Editing a minibinder against a MerR family regulator

The target, a MerR family transcriptional regulator from Carnobacteriaceae, possibly one domain of it: MNISKVAEEMNMTPSTIRYYESIDLIPPITRNESGVRIFDEQDLKWIDFVKCMRSVGLPLDVLREYTQLVRKGADEALEKRKQILVEERENLLKKKEEMEQVLNRLDYKINDYEGRLSEKENTMKKLVK

The starting design, a 92-residue minibinder: GRRDLTPEEREALRRFRNRVQDAATRELREQLEELAREGAGGKNVYDQGEEFMEENSDLWDSDEDLDEEEILENSAKPKAALARFEARIAAQ

The predicted pose of the binder on its target:
């Protein structure tokens, strides 16, 4: 799969994908004899993971540290890799709780308006007939 | 014009354009690494590099229809953009 196809499927720009490779956020992409990048299934998994973490706000320097630790595969790095993800999970949980509070406030407002509309509709029915 | 190019000529231009793009991206990476080593730009220098690449994607993902002379002329635009990026980071 070439870079243009990957960018389209991932809803990213090719320049962003090149940037990720250049800063070692993702592993180097295999190039064919013409020097063109050829993405395999593992490359797509890396890009999808990185895209997901970026979408929820994980800073690139933190994410870069994490992916480099994973690529090394060293057992002594397992605790650090875990702690990075634990901290991100905690941050995401806080955001989820905030969103839940906003949804609850919206539900309350929506229910209030539905009550007002029902009362107005019932009044109109009595006046018409 | 460009519509008269043989398939081999079009491939050569794609390879040349890719080399120009890779060189500009490598220069950005080297600047970010130095800035990060020095602590310049504070937190999120790599995030700022991502934003820069997205804002200037037209300079890196240029049209396939450009000829060699146009590619060379356009190669100065990434350098100018990188200089502005460096100045912005240094001002922080």
């Amino acid at each position: 799969m070439n870079i243009s196809k990957v960018a389209e499927e991932m809803n990213m720009t090719p320049s962003t994908i090149r940037y990720y490779e250049s800063i070692d956020l993702i592993p180097p992409i295999t190039r064919n004899e013409s020097g063109v990048r050829i993405f395999d299934e593992q490359d797509l998994k890396w890009i999808d993971f990185v895209k997901c973490m970026r979408s929820v706000g994980l800073p690139l320097d933190v994410l870069r540290e994490y992916t480099q630790l994973v690529r090394k595969g060293a057992d002594e790095a397992l605790e650090k890799r875990k702690q990075i993800l634990v901290e991100e999970r905690e941050n995401l949980l806080k955001k989820k709780e905030e969103m839940e509070q906003v949804l609850n406030r919206l539900d309350y407002k929506i229910n209030d308006y539905e009550g007002r509309l029902s009362e107005k509709e019932n009044t109109m029915k009595k006046l018409v007939k | 014009g460009r519509r008269d190019l043989t398939p081999e000529e079009r491939e050569a231009l794609r390879r040349f354009r890719n080399r120009v793009q890779d060189a500009a991206t490598r220069e950005l990476r080297e600047q970010l690494e130095e800035l990060a080593r020095e602590g310049a730009g504070g937190k999120n220098v790599y995030d700022q590099g991502e934003e820069f690449m997205e804002e200037n994607s037209d300079l890196w993902d240029s049209d396939e229809d450009l000829d060699e002379e146009e590619i060379l002329e356009n190669s100065a635009k990434p350098k100018a953009a990188l200089a502005r990026f460096e100045a912005r980071i240094a001002a922080q």

The site centers on a target helix carrying Ser15, Arg18, Tyr19, Tyr20 and Ile23. The loop from Arg31 to Arg37 flanks it, as do Arg54, Leu60 and Arg64. The binder covers this surface with its first two helices and the loop that follows them. All structures and binding outcomes here are predictions, untested by experiment.

We begin with W60E, in that binder loop, and the variant shows reduced predicted binding. Trp60 only grazes the target's Ser15 and Arg18, while glutamate rests against Pro14. Some contacts form elsewhere, but binder Leu28 leaves target Tyr19 and binder Asp61 loses its backbone hydrogen bond to Ser15. The large ring may help seat the binder. We keep the starting design.

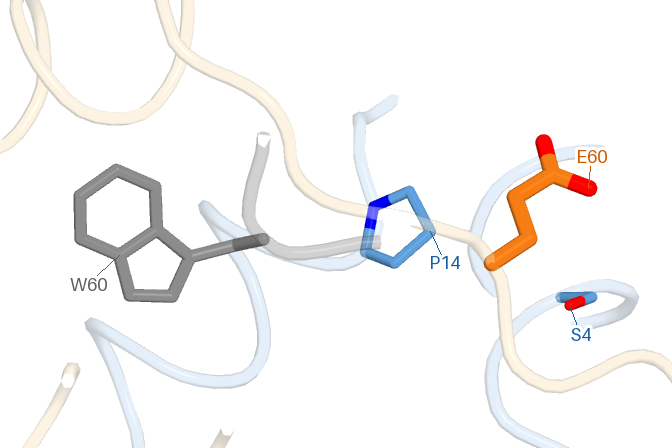
W60E near target Ser4 and Pro14, with the old binder laid onto the new pose, the old side chain gray, the new one orange and target residues blue. These views use one predicted model apiece and draw its polar contacts as dashes; the text goes by what most predictions agree on, which may be fewer bonds.

The next round pairs T25D in helix 1 with E86Y in helix 3, and the computed result is an improvement. Thr25 merely brushes the target, whereas aspartate forms a salt bridge with its Arg18. Position 86 has no lasting contact either way. The new charge pair is the likelier cause, though neither edit is tried alone. This becomes the working design.

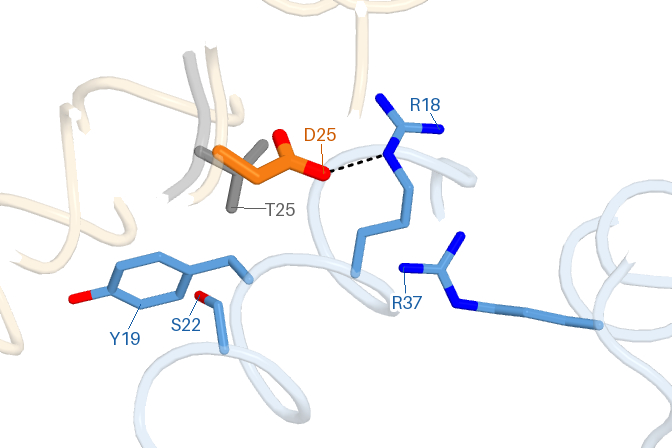
T25D with target Arg18, Tyr19, Ser22 and Arg37.

Engineered into the working design, D22N and E50D loosen predicted binding. In helix 1, neutralizing Asp22 gives up salt bridges to target Arg31 and Arg37. In helix 2, the shorter Asp50 still reaches target Tyr20, Leu60 and Arg54, but loses Tyr19. Either loss could matter, and both edits are dropped.

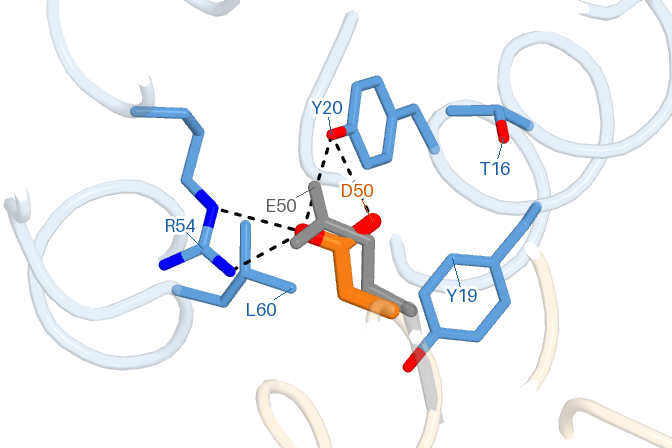
E50D among target Thr16, Tyr19, Tyr20, Arg54 and Leu60.

What L32P with E50N does to modelled binding is reduce it sharply. No reliable pose emerges, so we can only ask what was removed. Leu32 lay against target Tyr19, and proline is likely to disturb helix 1. Asparagine at 50 lacks the charge that paired with target Arg54.

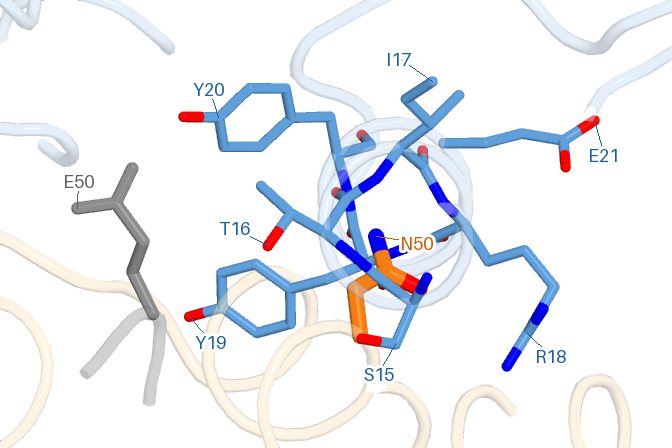
E50N laid onto the earlier design's pose, beside target residues Ser15 through Glu21.

The variant with L5Y and S62P, both in binder loops, shows improved predicted binding. Neither position holds a steady target contact before or after. Binder Arg29 gains a salt bridge to target Asp24, while binder Asp61 slips off Ser15. Proline may stiffen its loop, but the contacts offer no clear explanation. Both edits join the working design.

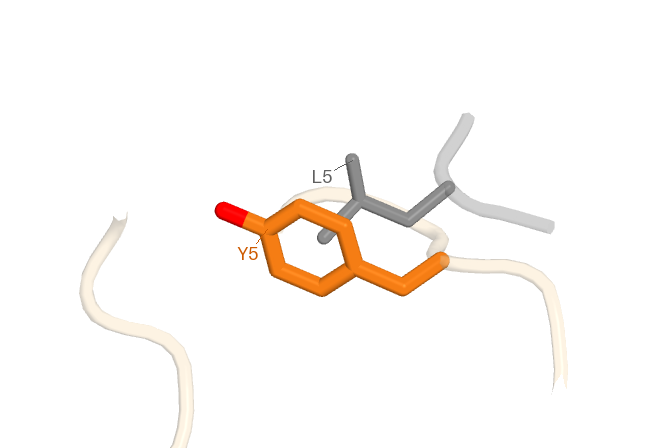
L5Y, with no target residue close enough to draw.

For E33R with G49A, the computed verdict is a setback. Binder Glu33, in helix 1, by now forms a salt bridge with target Arg64. Arginine removes it and brings a like charge, and binder Tyr46 also stops packing on Arg64. Ala49, in helix 2, meets the target Tyr19 that glycine hardly reached, but this does not rescue the pair.

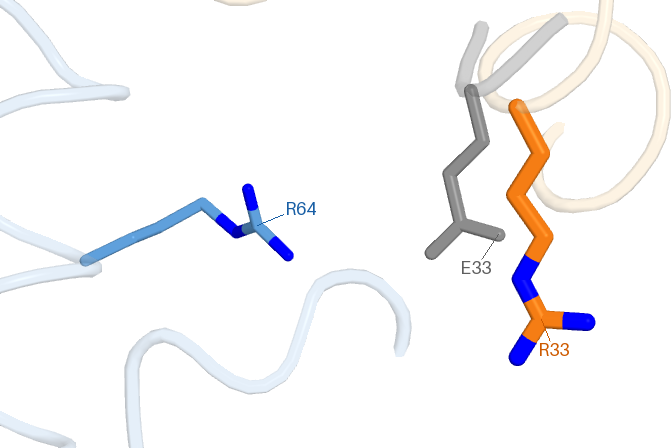
E33R and target Arg64.

Introduced together, N18E and W60F roughly preserve predicted binding. In helix 1, Asn18 hydrogen-bonds to the backbone of target Gly35, and glutamate trades that for a salt bridge to Arg31. Phe60 keeps the tryptophan's packing on target Ser15 and its backbone hydrogen bond to Arg18, suggesting that a smaller aromatic ring can serve. The working design stays as it is.

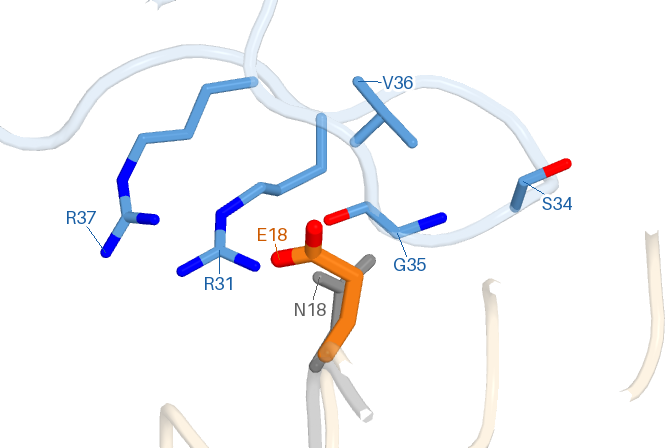
N18E beside target Arg31 and Ser34 through Arg37.

The effect of K43M with M53R is a large fall in modelled binding, with no dependable pose. Lys43, in a binder loop, only skims target Asp61. Met53, in helix 2, lies on target Ser15 and Tyr19, so putting a charge into that packed spot is the more plausible culprit.

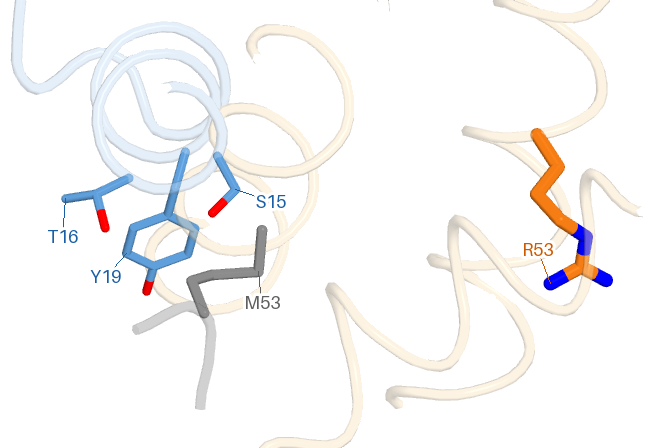
M53R laid onto the earlier design's pose, near target Ser15, Thr16 and Tyr19.

The variant carrying R29Q and G49F shows greatly reduced predicted binding, and it too cannot be placed with confidence. Glutamine in helix 1 cannot reproduce Arg29's salt bridge to target Asp24. Phenylalanine adds a whole ring where glycine sat close to target Tyr19, and may simply not fit.

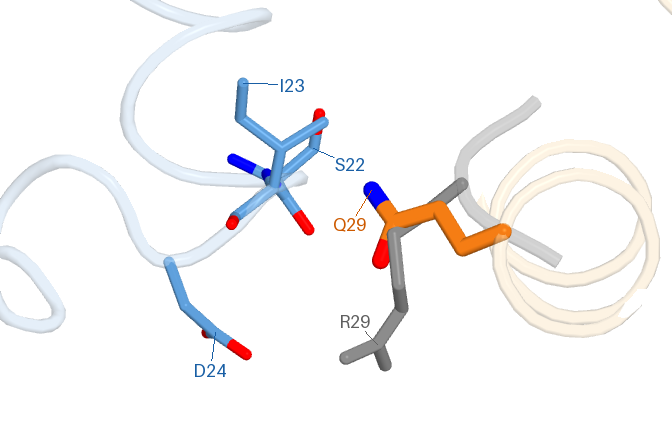
R29Q laid onto the earlier design's pose, near target Ser22, Ile23 and Asp24.

R15H with G49V comes out as a predicted setback. In helix 1, histidine keeps Arg15's packing on target Ser34 and adds a hydrogen bond to its backbone. Val49 presses on target Tyr19, while binder Glu11 and Ser57 lose their packing on Ser34 and Thr13. Every replacement of Gly49 has accompanied a loss, hinting at tight space, although each came with a second edit.

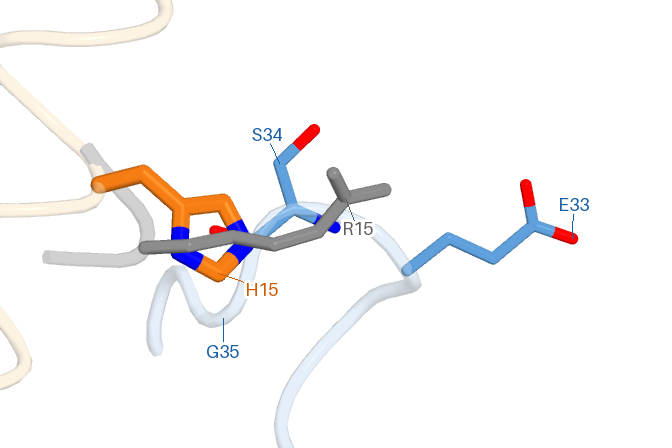
R15H beside target Glu33, Ser34 and Gly35.

Placed in the working design alone, W60N loosens computed binding. Asparagine loses the packing on target Ser15 and the backbone hydrogen bond to Arg18, which it now scarcely reaches. The bridge from binder Arg29 to target Asp24 also goes, and new contacts elsewhere do not compensate. As with glutamate, a polar side chain seems a poor substitute for the ring.

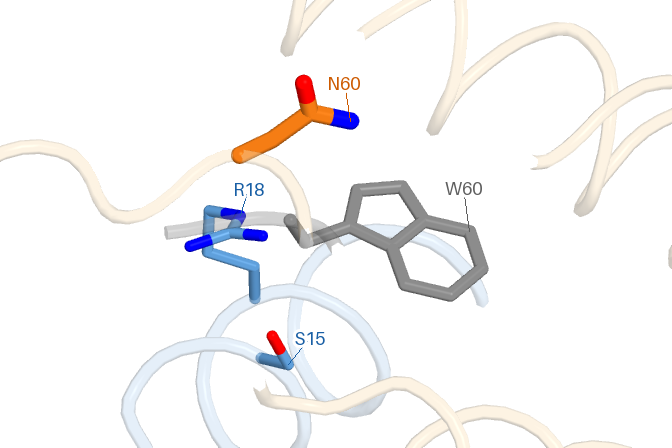
W60N with target Ser15 and Arg18.

What E54D does to predicted binding is essentially nothing. Glu54, in helix 2, is at the fringe of target Thr16, and aspartate makes a hydrogen bond to it. An exposed bond like this may gain little over one to water. The edit is not kept.

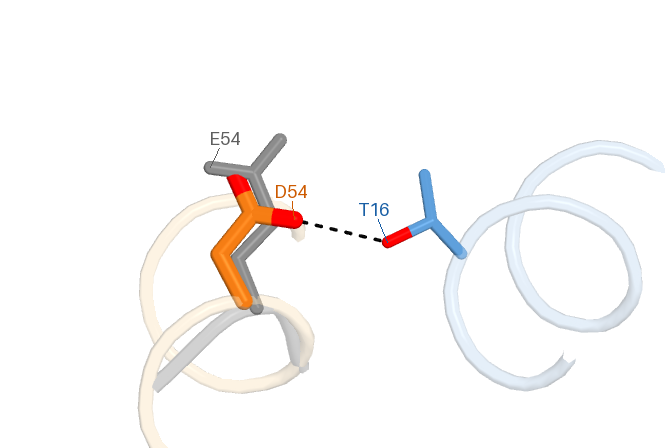
E54D and target Thr16.

The R15W variant shows reduced modelled binding. Arg15 rests on target Ser34, but the bulkier tryptophan makes only glancing contact. Binder Asp61 regains target Ser15 while binder Arg29 loses Asp24, so the cost may come from a wider shift in the interface.

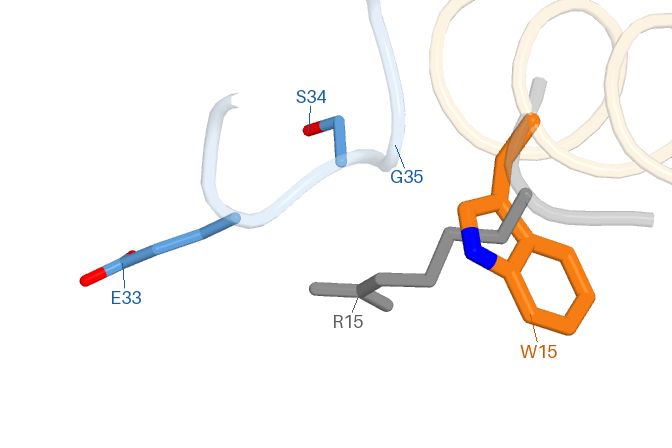
R15W beside target Glu33, Ser34 and Gly35.

The prediction for Y46L with W60Q is a large setback. Tyr46, in helix 2, packs on target Ile23, Leu60 and Arg64 and hydrogen-bonds to Arg64. Leucine keeps Ile23 and Leu60 but swaps Arg64 for target Asp61. Gln60 hydrogen-bonds to target Arg18 but leaves Ser15. Two aromatic rings go at once, and we cannot divide the cost between them.

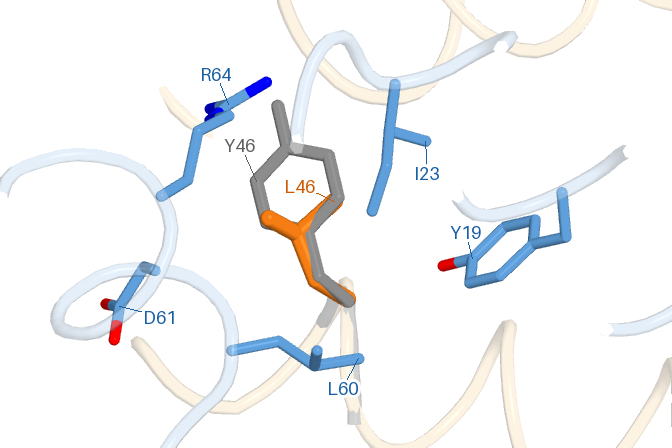
Y46L among target Tyr19, Ile23, Leu60, Asp61 and Arg64.

Built into the working design, R15D and Y46F leave computed binding about level. Asp15 lets go of target Ser34, so that contact looks dispensable. Phe46 loses the hydrogen bond to target Arg64 but keeps the tyrosine's packing, suggesting that the ring matters more than the hydroxyl. Neither edit is carried forward.

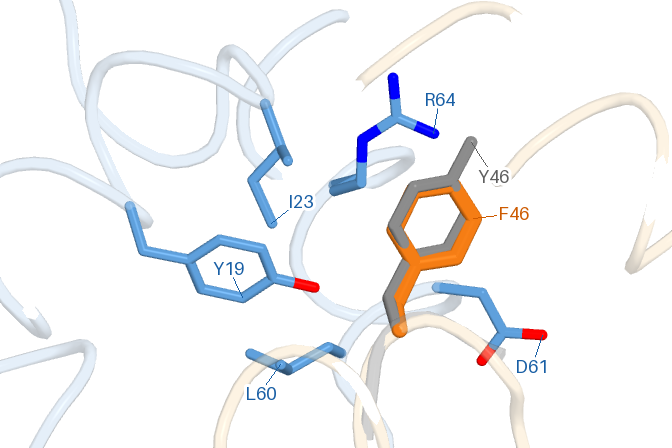
Y46F among target Tyr19, Ile23, Leu60, Asp61 and Arg64.

What R15G with Y46S does to predicted binding is weaken it. Serine still touches target Leu60 and finds a hydrogen bond to target Asp61, but loses Ile23 and Arg64. Gly15 hardly meets target Ser34 and may make helix 1 less stable. The result fits a preference for a ring at 46, without isolating it.

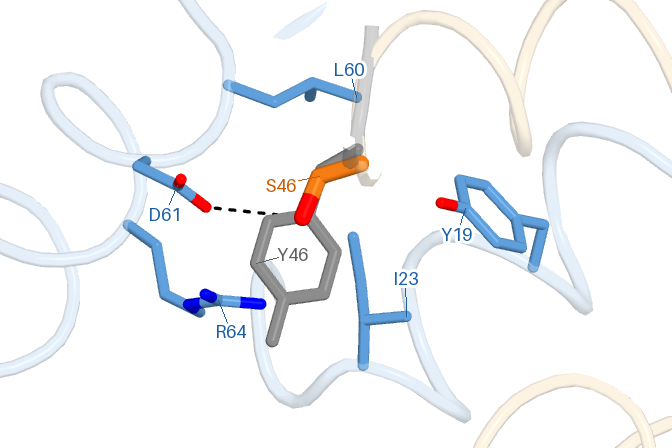
Y46S among target Tyr19, Ile23, Leu60, Asp61 and Arg64.

The E33S variant shows reduced predicted binding. Serine is short and neutral, so the salt bridge to target Arg64 disappears, and binder Asn18 also loses its bond to target Gly35. Together with E33R, this single edit argues that the acid at 33 is useful.

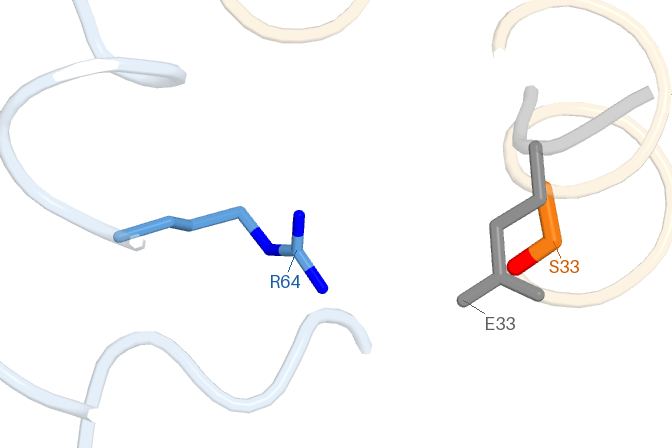
E33S and target Arg64.

For P78F, in helix 3, the computed outcome is an improvement. Neither residue has a steady contact with the target. Elsewhere, though, binder Trp60 now packs on target Arg18, Pro62 settles on Pro14, and Asp63 hydrogen-bonds to Ser4. Replacing the proline may alter helix 3 and reposition the preceding loop, but any such effect is indirect. The edit is kept.

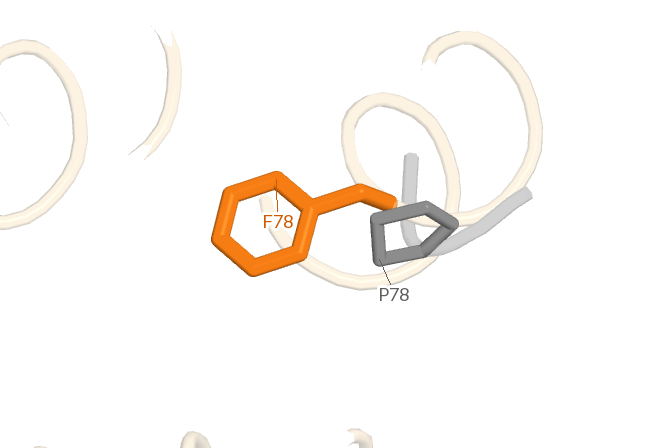
P78F, with no target residue close enough to draw.

The best design therefore carries L5Y, T25D, S62P, P78F and E86Y. Its modelled interface is confident, and its predicted binding is far better than at the start.

The final sequence: GRRDYTPEEREALRRFRNRVQDAADRELREQLEELAREGAGGKNVYDQGEEFMEENSDLWDPDEDLDEEEILENSAKFKAALARFYARIAAQ

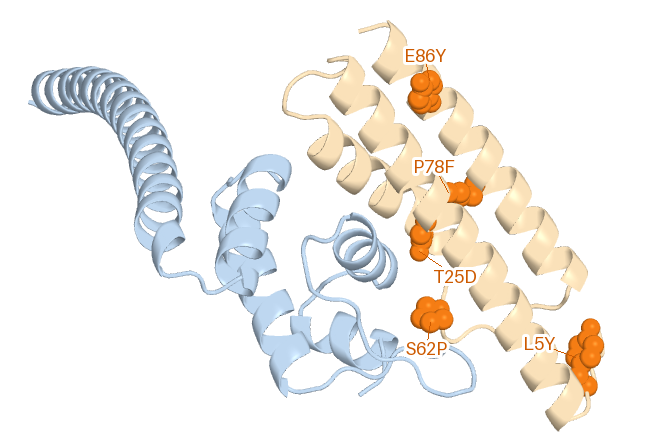
The final complex, with the target pale blue, the binder pale orange and the side chains that differ from the start as orange spheres.

The predictions favor a binder that surrounds target Tyr19 with nonpolar side chains, here Leu28, Leu32 and Met53, while leaving room at Gly49. They favor an aromatic ring at binder position 46, against target Ile23, Leu60 and Arg64, and another at 60, near Arg18. Phenylalanine appears tolerable at both. Beside that second ring, binder Pro62 covers target Ile3 and Pro14.

Around this core, the target's arginines call for acids. Binder Asp22 pairs with Arg31 and Arg37, Asp25 with Arg18, and Asp47 and Glu50 with Arg54, the glutamate also reaching Tyr19 and Tyr20. An acid at binder position 33 is favored too, although its bridge to Arg64 is not among the final model's contacts.

The predictions discourage neutralizing or reversing those acids, replacing the rings with polar residues, and putting tryptophan at binder position 15. On the weaker evidence of paired edits, they also discourage bulk at 49, charge at 53, proline at 32 and the loss of Arg29. An added hydrogen bond does not ensure a predicted gain, whereas an edit away from the interface can bring one.